Q: A lone methionine sits in a loop beside a cluster of phenylalanines in our target, the FKBP-type domain of trigger factor from Bradyrhizobium diazoefficiens.

The target is GDRVTINFKGTINGEVFEGGTGEGIQVVIGSNTFIPGFEEQLTGIGAGETRTLKVSFPKNYMNDKLAGQPAEFETTATSIEAPQDI

The starting nanobody is EVQLVESGGGLVRAGGSLRLSCAASLRIFSSGLYDVGWFRQDPGKEREFVAAIDAKGNPISYPDSVKGRFTISKDNARNAVYLQMNNLKPEDTAVYYCAVIPPLRASYKDFEYWGQGTQVTVSS

Computed backbone of the complex, before any changes:
Amino acid sequence: GDRVTINFKGTINGEVFEGGTGEGIQVVIGSNTFIPGFEEQLTGIGAGETRTLKVSFPKNYMNDKLAGQPAEFETTATSIEAPQDI
Amino acid sequence: EVQLVESGGGLVRAGGSLRLSCAASLRIFSSGLYDVGWFRQDPGKEREFVAAIDAKGNPISYPDSVKGRFTISKDNARNAVYLQMNNLKPEDTAVYYCAVIPPLRASYKDFEYWGQGTQVTVSS
Repeated sequence: GDRVTINFKGTINGEVFEGGTGEGIQVVIGSNTFIPGFEEQLTGIGAGETRTLKVSFPKNYMNDKLAGQPAEFETTATSIEAPQDI
Repeated sequence: EVQLVESGGGLVRAGGSLRLSCAASLRIFSSGLYDVGWFRQDPGKEREFVAAIDAKGNPISYPDSVKGRFTISKDNARNAVYLQMNNLKPEDTAVYYCAVIPPLRASYKDFEYWGQGTQVTVSS
């Protein structure tokens, strides 16, 4: 999978929350390192594109305030790097 | 470079108390930007979550095994996070690690910045 550098801002019921914001975060699509559904919704994103991702936190998430909560992430890809070049 | 160093471990009798410290370089705890967690690991087992504190200094969660006995706290002036462990039991024996908690990761296995660990041994 591609490596995408993103900025994102998460909201639950329209409110920004702790642990839902990131800048300059690298995501390797298909790596399964992020909460379920997050990486899948970045598939096909272009540099400079902004998407709203709709993802629920797993019920066993470490942050009890977020566990099981549906969230939206306004996400912008700042760069995209393919696995091979040349 | 981010560096985390745990201290305060040692040998203690069951029922006793210890306070662990996690010191960080680059003032990362005082910045207000990063959540921090404590984990522990028995030899041959996977790391177990123990406590987490958000960037603002509010505790996030504790597993049932330590709830009511362990308290995580933060001291921005010292750029440090602490774990107060009361009423210790032999099953609390482990190497204790602190880690910076990055946003939205599914598992602790994907965390990038860990300390080297401090041994806690609880004798009966």

Numbering is sequential along each chain. How do they meet?

A: Every structure and outcome here is computed, and nothing is measured. The nanobody's CDR3 places Leu104 among target Phe8, Phe34, Phe38, Phe57 and Phe73. Binder Phe49, Ile101 and Phe111 rest on that methionine, Met62, while CDR2 reaches target Glu18 and Asn63.

Q: What does Pro59Asp + Ser61Ala + Pro103Asn + Leu104Tyr do to the nanobody?

A: It is predicted to impair binding greatly, leaving no reliable pose. Pro103 and Leu104 lose their places against the target's phenylalanines, whereas Pro59 and Ser61 had little contact to lose. Tyrosine may crowd the pocket, but no mutation is isolated.

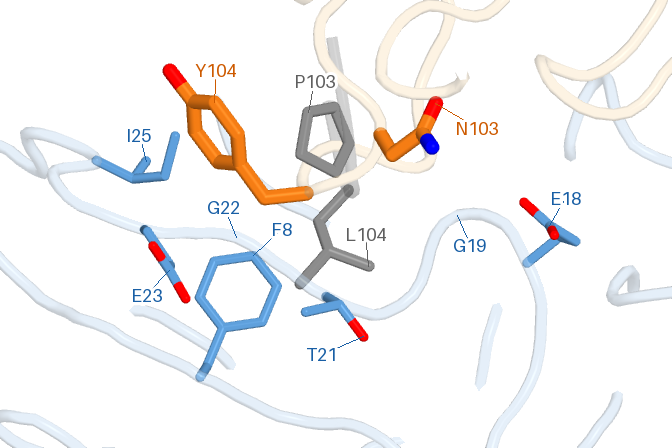
Leu104Tyr and Pro103Asn are overlaid on the earlier pose near target Phe8 and Ile25, with old side chains gray, new ones orange and target residues blue. Here and below, any dashes link polar atoms that lie close in one sampled model; the description keeps to bonds found in a majority of the models.

Q: And Lys56Met alone?

A: The prediction is impaired binding. Lys56, in CDR2, lies against target Glu18, and with methionine no dependable pose emerges. A positive charge may suit this acidic neighbor better than a neutral chain.

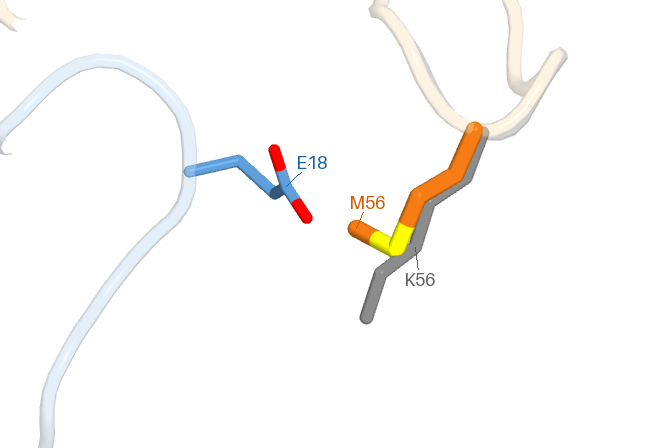
Lys56Met is overlaid on the earlier pose beside target Glu18.

Q: How does Ile60His + Pro103Leu + Leu104Tyr + Asp110Asn fare?

A: This set is predicted to impair binding. It replaces the residues touching target Asn63, the phenylalanine pocket and Thr33, and the complex cannot be placed confidently. Leu104Tyr recurs, though again in company.

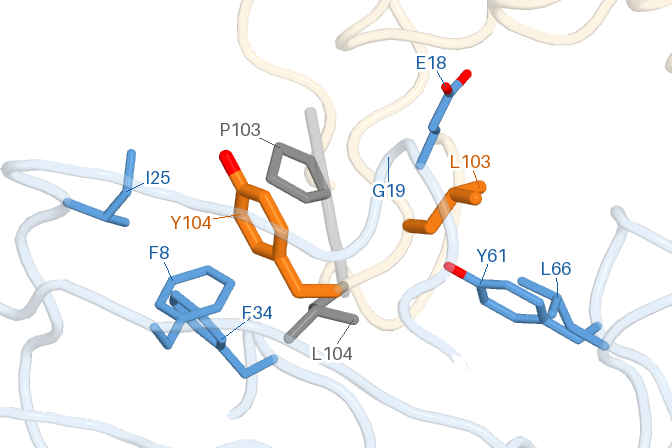
Leu104Tyr and Pro103Leu appear with target Phe8, Phe34 and Tyr61.

Q: What about Ile60Trp?

A: It is predicted to improve binding greatly. Isoleucine at this CDR2 position touches target Asn63, while tryptophan covers Met62 too, probably because its broad ring suits methionine's flexible, nonpolar chain. Binder Ser61 gains a hydrogen bond to target Asp64, although framework Phe49 leaves Met62. This becomes the parent sequence, on which further mutations are made.

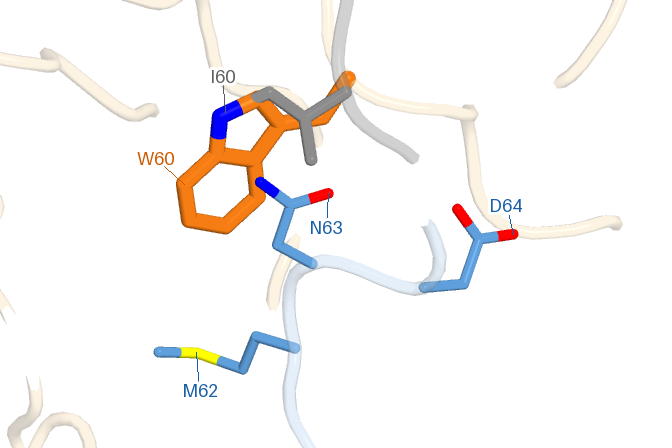
Ile60Trp is shown with target Met62, Asn63 and Asp64.

Q: What comes of Asp35Gly + Lys56Leu + Leu104Ile + Tyr108Phe?

A: Together they are predicted to impair binding. Leu56 still touches target Glu18 but cannot form the salt bridge Lys56 makes in this parent. Ile104 stays among the phenylalanines, yet loses side-chain packing on target Ile35 and a backbone hydrogen bond to Tyr61, which binder Arg105 now bonds instead. Positions 35 and 108 have little contact before or after. Lost charge or altered pocket fit could be responsible.

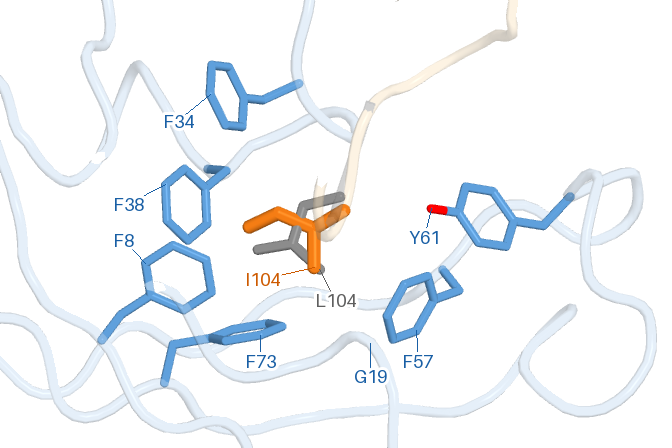
Leu104Ile is shown among target Phe8, Phe34, Phe38, Phe57 and Phe73.

Q: What does Leu33Asn do?

A: It is predicted to leave binding about the same. Leu33, in CDR1, has no lasting contact, and asparagine only grazes target Thr21, Gly22 and Glu23. The parent sequence keeps leucine.

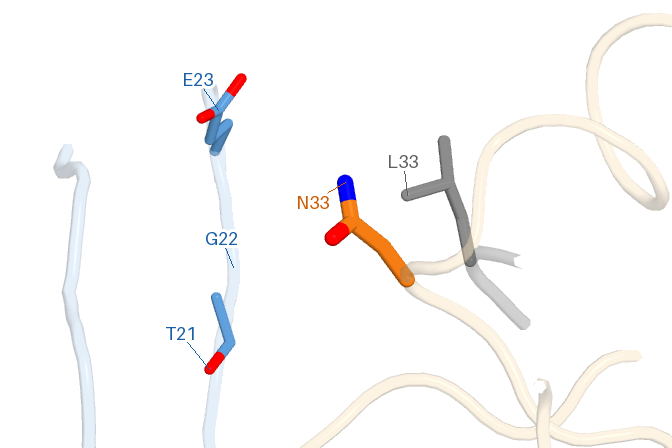
Leu33Asn appears beside target Thr21, Gly22 and Glu23.

Q: And Tyr108Asp, in CDR3?

A: Predicted binding is impaired. Tyrosine only brushes target Met62, whereas aspartate lies against Tyr61 and Met62 and hydrogen-bonds to the backbone of Met62 and Asn63. These added contacts do not explain the result, though partly burying a charge may be costly.

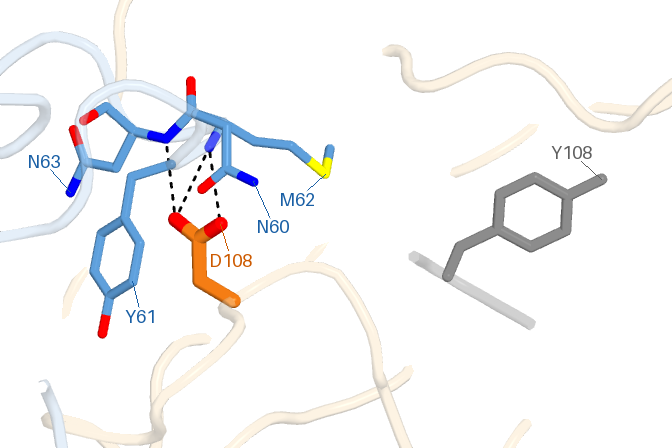
Tyr108Asp is shown near target Tyr61, Met62 and Asn63, with the old binder overlaid on the new pose.

Q: How about Leu104Arg?

A: That is predicted to impair binding severely. Leucine fills the target's aromatic pocket, with backbone hydrogen bonds to Ile35 and Tyr61, but arginine yields no trustworthy pose. A long, charged chain probably fits poorly in a nonpolar hollow that accommodates leucine.

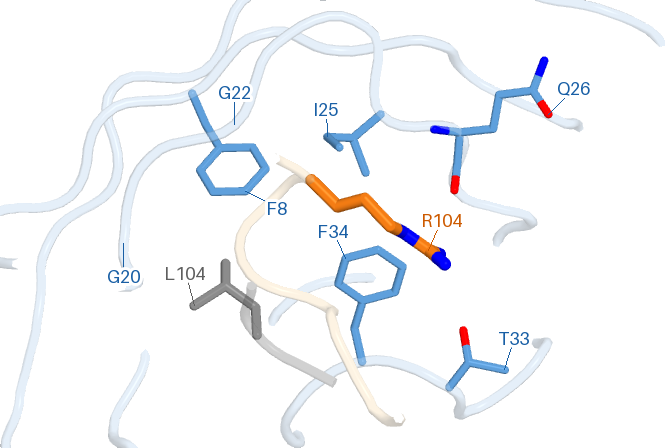
Leu104Arg is overlaid on the earlier pose near target Phe8, Ile25 and Phe34.

Q: What happens with Leu33Asn + Asp54Gln + Pro103Val + Asp110Tyr?

A: The combination is predicted to improve binding. Asn33 now hydrogen-bonds to the backbone of target Glu23 and touches Ile25. Gln54 removes a negative charge beside target Glu18 and bonds to its backbone. Binder Ala55, Lys56 and Asn58 also gain hydrogen bonds with Glu18, although the salt bridge goes. Val103 adds target Gly19 to its Phe8 contact, and Tyr110 rests on Thr33 as aspartate did. Credit cannot be divided, and all four enter the parent sequence.

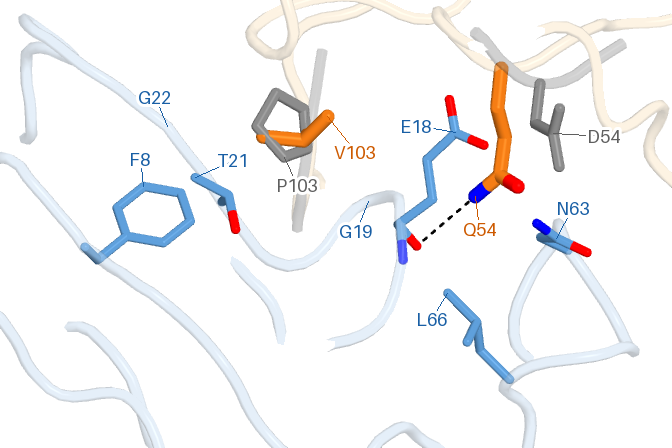
Pro103Val and Asp54Gln appear with target Phe8, Glu18 and Gly19.

Q: What does the next round, Gln54Asp + Trp60Ile + Ala106Tyr + Tyr110Asp, give?

A: It is predicted to impair binding sharply, with no settled pose. Three mutations restore starting residues at target Glu18, Met62 and Thr33. The fourth adds bulk where Ala106 pairs backbone to backbone with target Thr33, which may disturb that close approach.

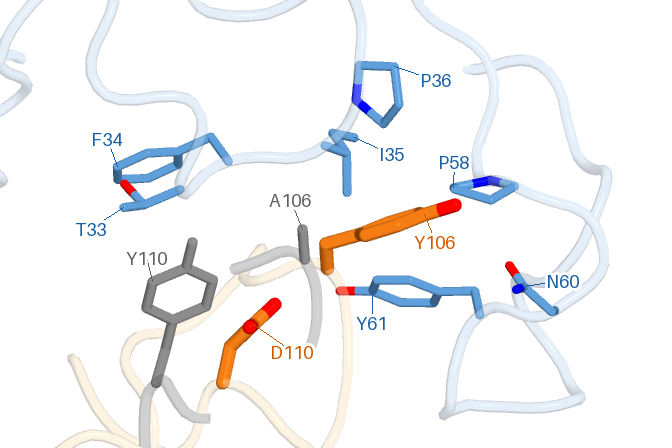
Ala106Tyr and Tyr110Asp are shown near target Thr33, Phe34 and Ile35.

Q: And Lys56Met + Trp60Arg + Tyr108Ser + Tyr110Pro?

A: Expect greatly impaired binding. The model finds no convincing pose once the lysine at target Glu18 and the rings on Met62 and Thr33 are gone. Losing so much aromatic surface is a plausible cause.

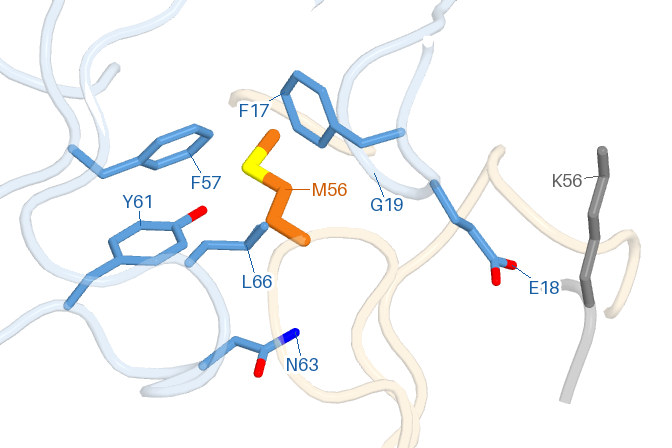
Lys56Met is overlaid on the earlier pose near target Phe17, Glu18 and Gly19.

Q: What about Asn33Val + Ser61Thr + Ile101Leu + Tyr108Asp?

A: These are predicted to impair binding heavily, and the pose becomes uncertain. Valine lacks the amide with which Asn33 can bond to target Glu23. The others alter residues touching target Asp64 and Met62, and Tyr108Asp is already unfavorable alone in the earlier parent.

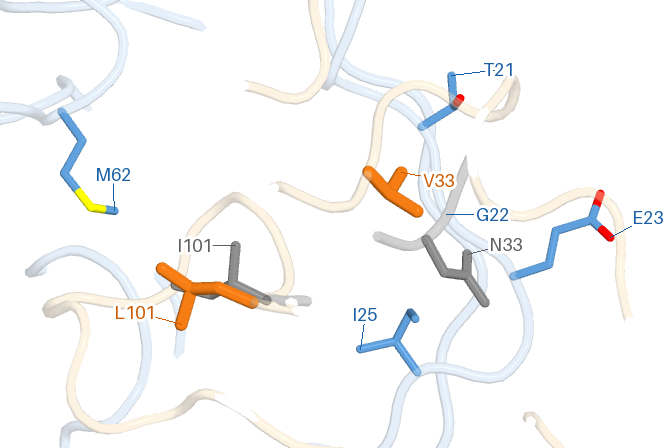
Asn33Val and Ile101Leu appear with target Glu23, Ile25 and Met62.

Q: How does Val103Thr + Ala106Phe + Tyr108Asn + Tyr110Gly turn out?

A: Binding is predicted to be much impaired, and no firm pose remains. Threonine brings a hydroxyl to the position facing target Phe8, position 106 grows beside Thr33, and the tyrosines on Met62 and Thr33 disappear. Any of these could matter.

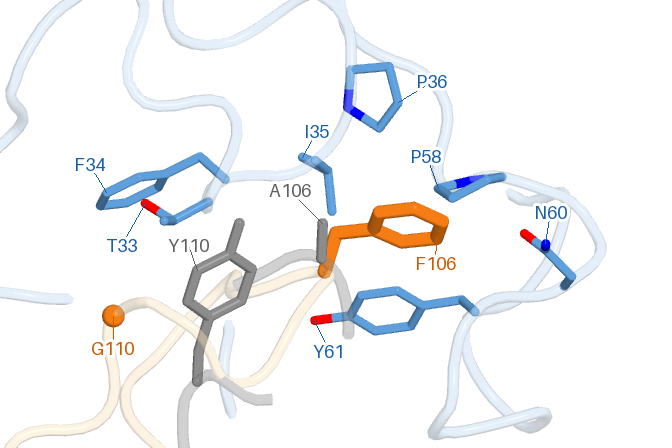
Ala106Phe and Tyr110Gly are shown near target Thr33, Phe34 and Ile35.

Q: And Ala55Lys + Trp60Tyr + Leu104Ser + Ser107Phe?

A: This round is predicted to impair binding greatly, without a credible pose. Serine is probably too small and polar to fill the target's pocket. However, the ring on target Met62 also shrinks, and small residues by Glu18 and Met62 grow, so the cause is unresolved.

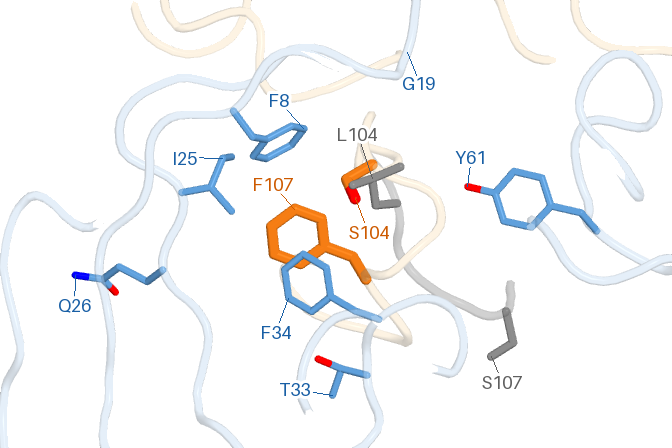
Leu104Ser and Ser107Phe are overlaid on the earlier pose near target Phe8, Phe34 and Tyr61.

Q: What does Tyr110Thr do by itself?

A: A large impairment of binding is predicted. Threonine still touches target Thr33, but elsewhere binder Gln54 loses its hydrogen bond to Glu18, Pro59 its bond to Lys65, and Ile101 its contact with Met62. Binder Val103 and Phe111 gain contacts with target Ile25 and Met62. The local contact explains little, but tyrosine may steady the whole arrangement.

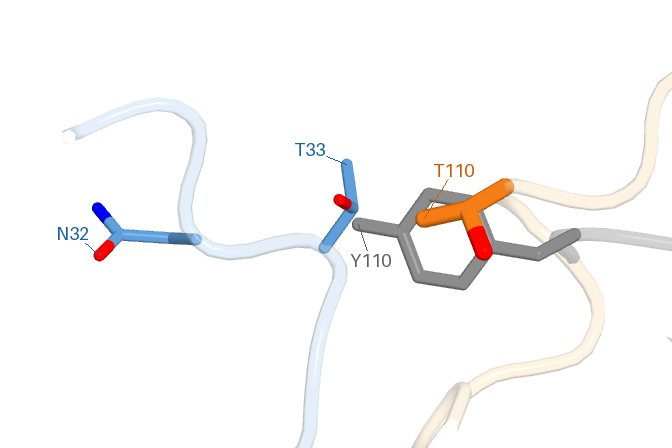
Tyr110Thr appears beside target Asn32 and Thr33.

Q: What about Val103Tyr + Leu104Tyr + Arg105Tyr + Tyr110Asp?

A: They are predicted to impair binding severely, and no clear pose results. Consecutive tyrosines may overcrowd the stretch that fits against target Phe8 and Phe34, while position 110 loses its ring at Thr33.

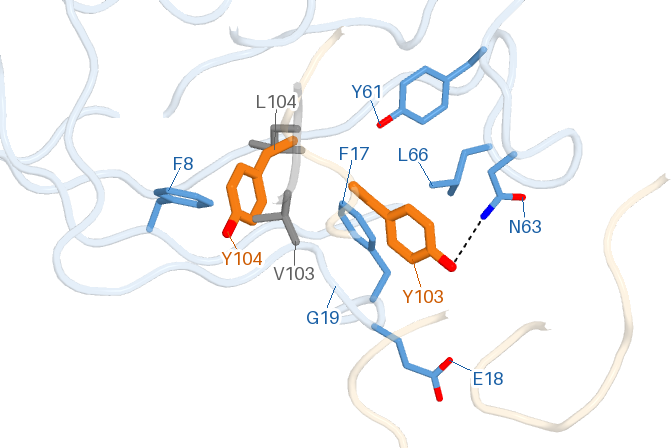
Leu104Tyr and Val103Tyr are shown with target Phe8, Glu18 and Tyr61.

Q: Which design is best overall?

A: The one carrying Leu33Asn + Asp54Gln + Ile60Trp + Pro103Val + Asp110Tyr. It is predicted to bind far better than the start, with moderate confidence in its interface.

Its sequence is EVQLVESGGGLVRAGGSLRLSCAASLRIFSSGNYDVGWFRQDPGKEREFVAAIQAKGNPWSYPDSVKGRFTISKDNARNAVYLQMNNLKPEDTAVYYCAVIPVLRASYKYFEYWGQGTQVTVSS

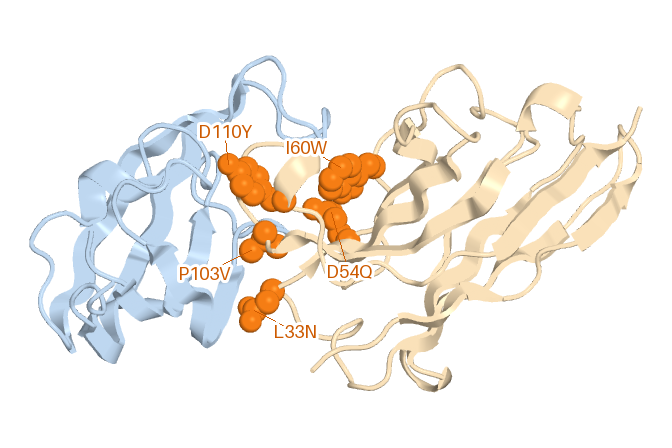
The whole final complex shows the target in pale blue, the binder in pale orange and the changed side chains as orange spheres.

Q: What does this target want from a binder?

A: The predictions favor leucine at binder position 104, filling the phenylalanine pocket, with CDR3 backbone bonds to target Thr33, Ile35 and Tyr61. They favor tryptophan at 60 over target Met62 and Asn63, and tyrosine at 110 by Thr33. Around target Glu18 they favor lysine at 56 among neutral hydrogen-bonding partners. Asn33, Gln54 and Val103 are supported only as part of a group.

They disfavor arginine at 104, methionine at 56, aspartate at 108 and threonine at 110, each tested alone. Other replacements at 104 and large rings at 106 also look unpromising, though they appear only in combinations.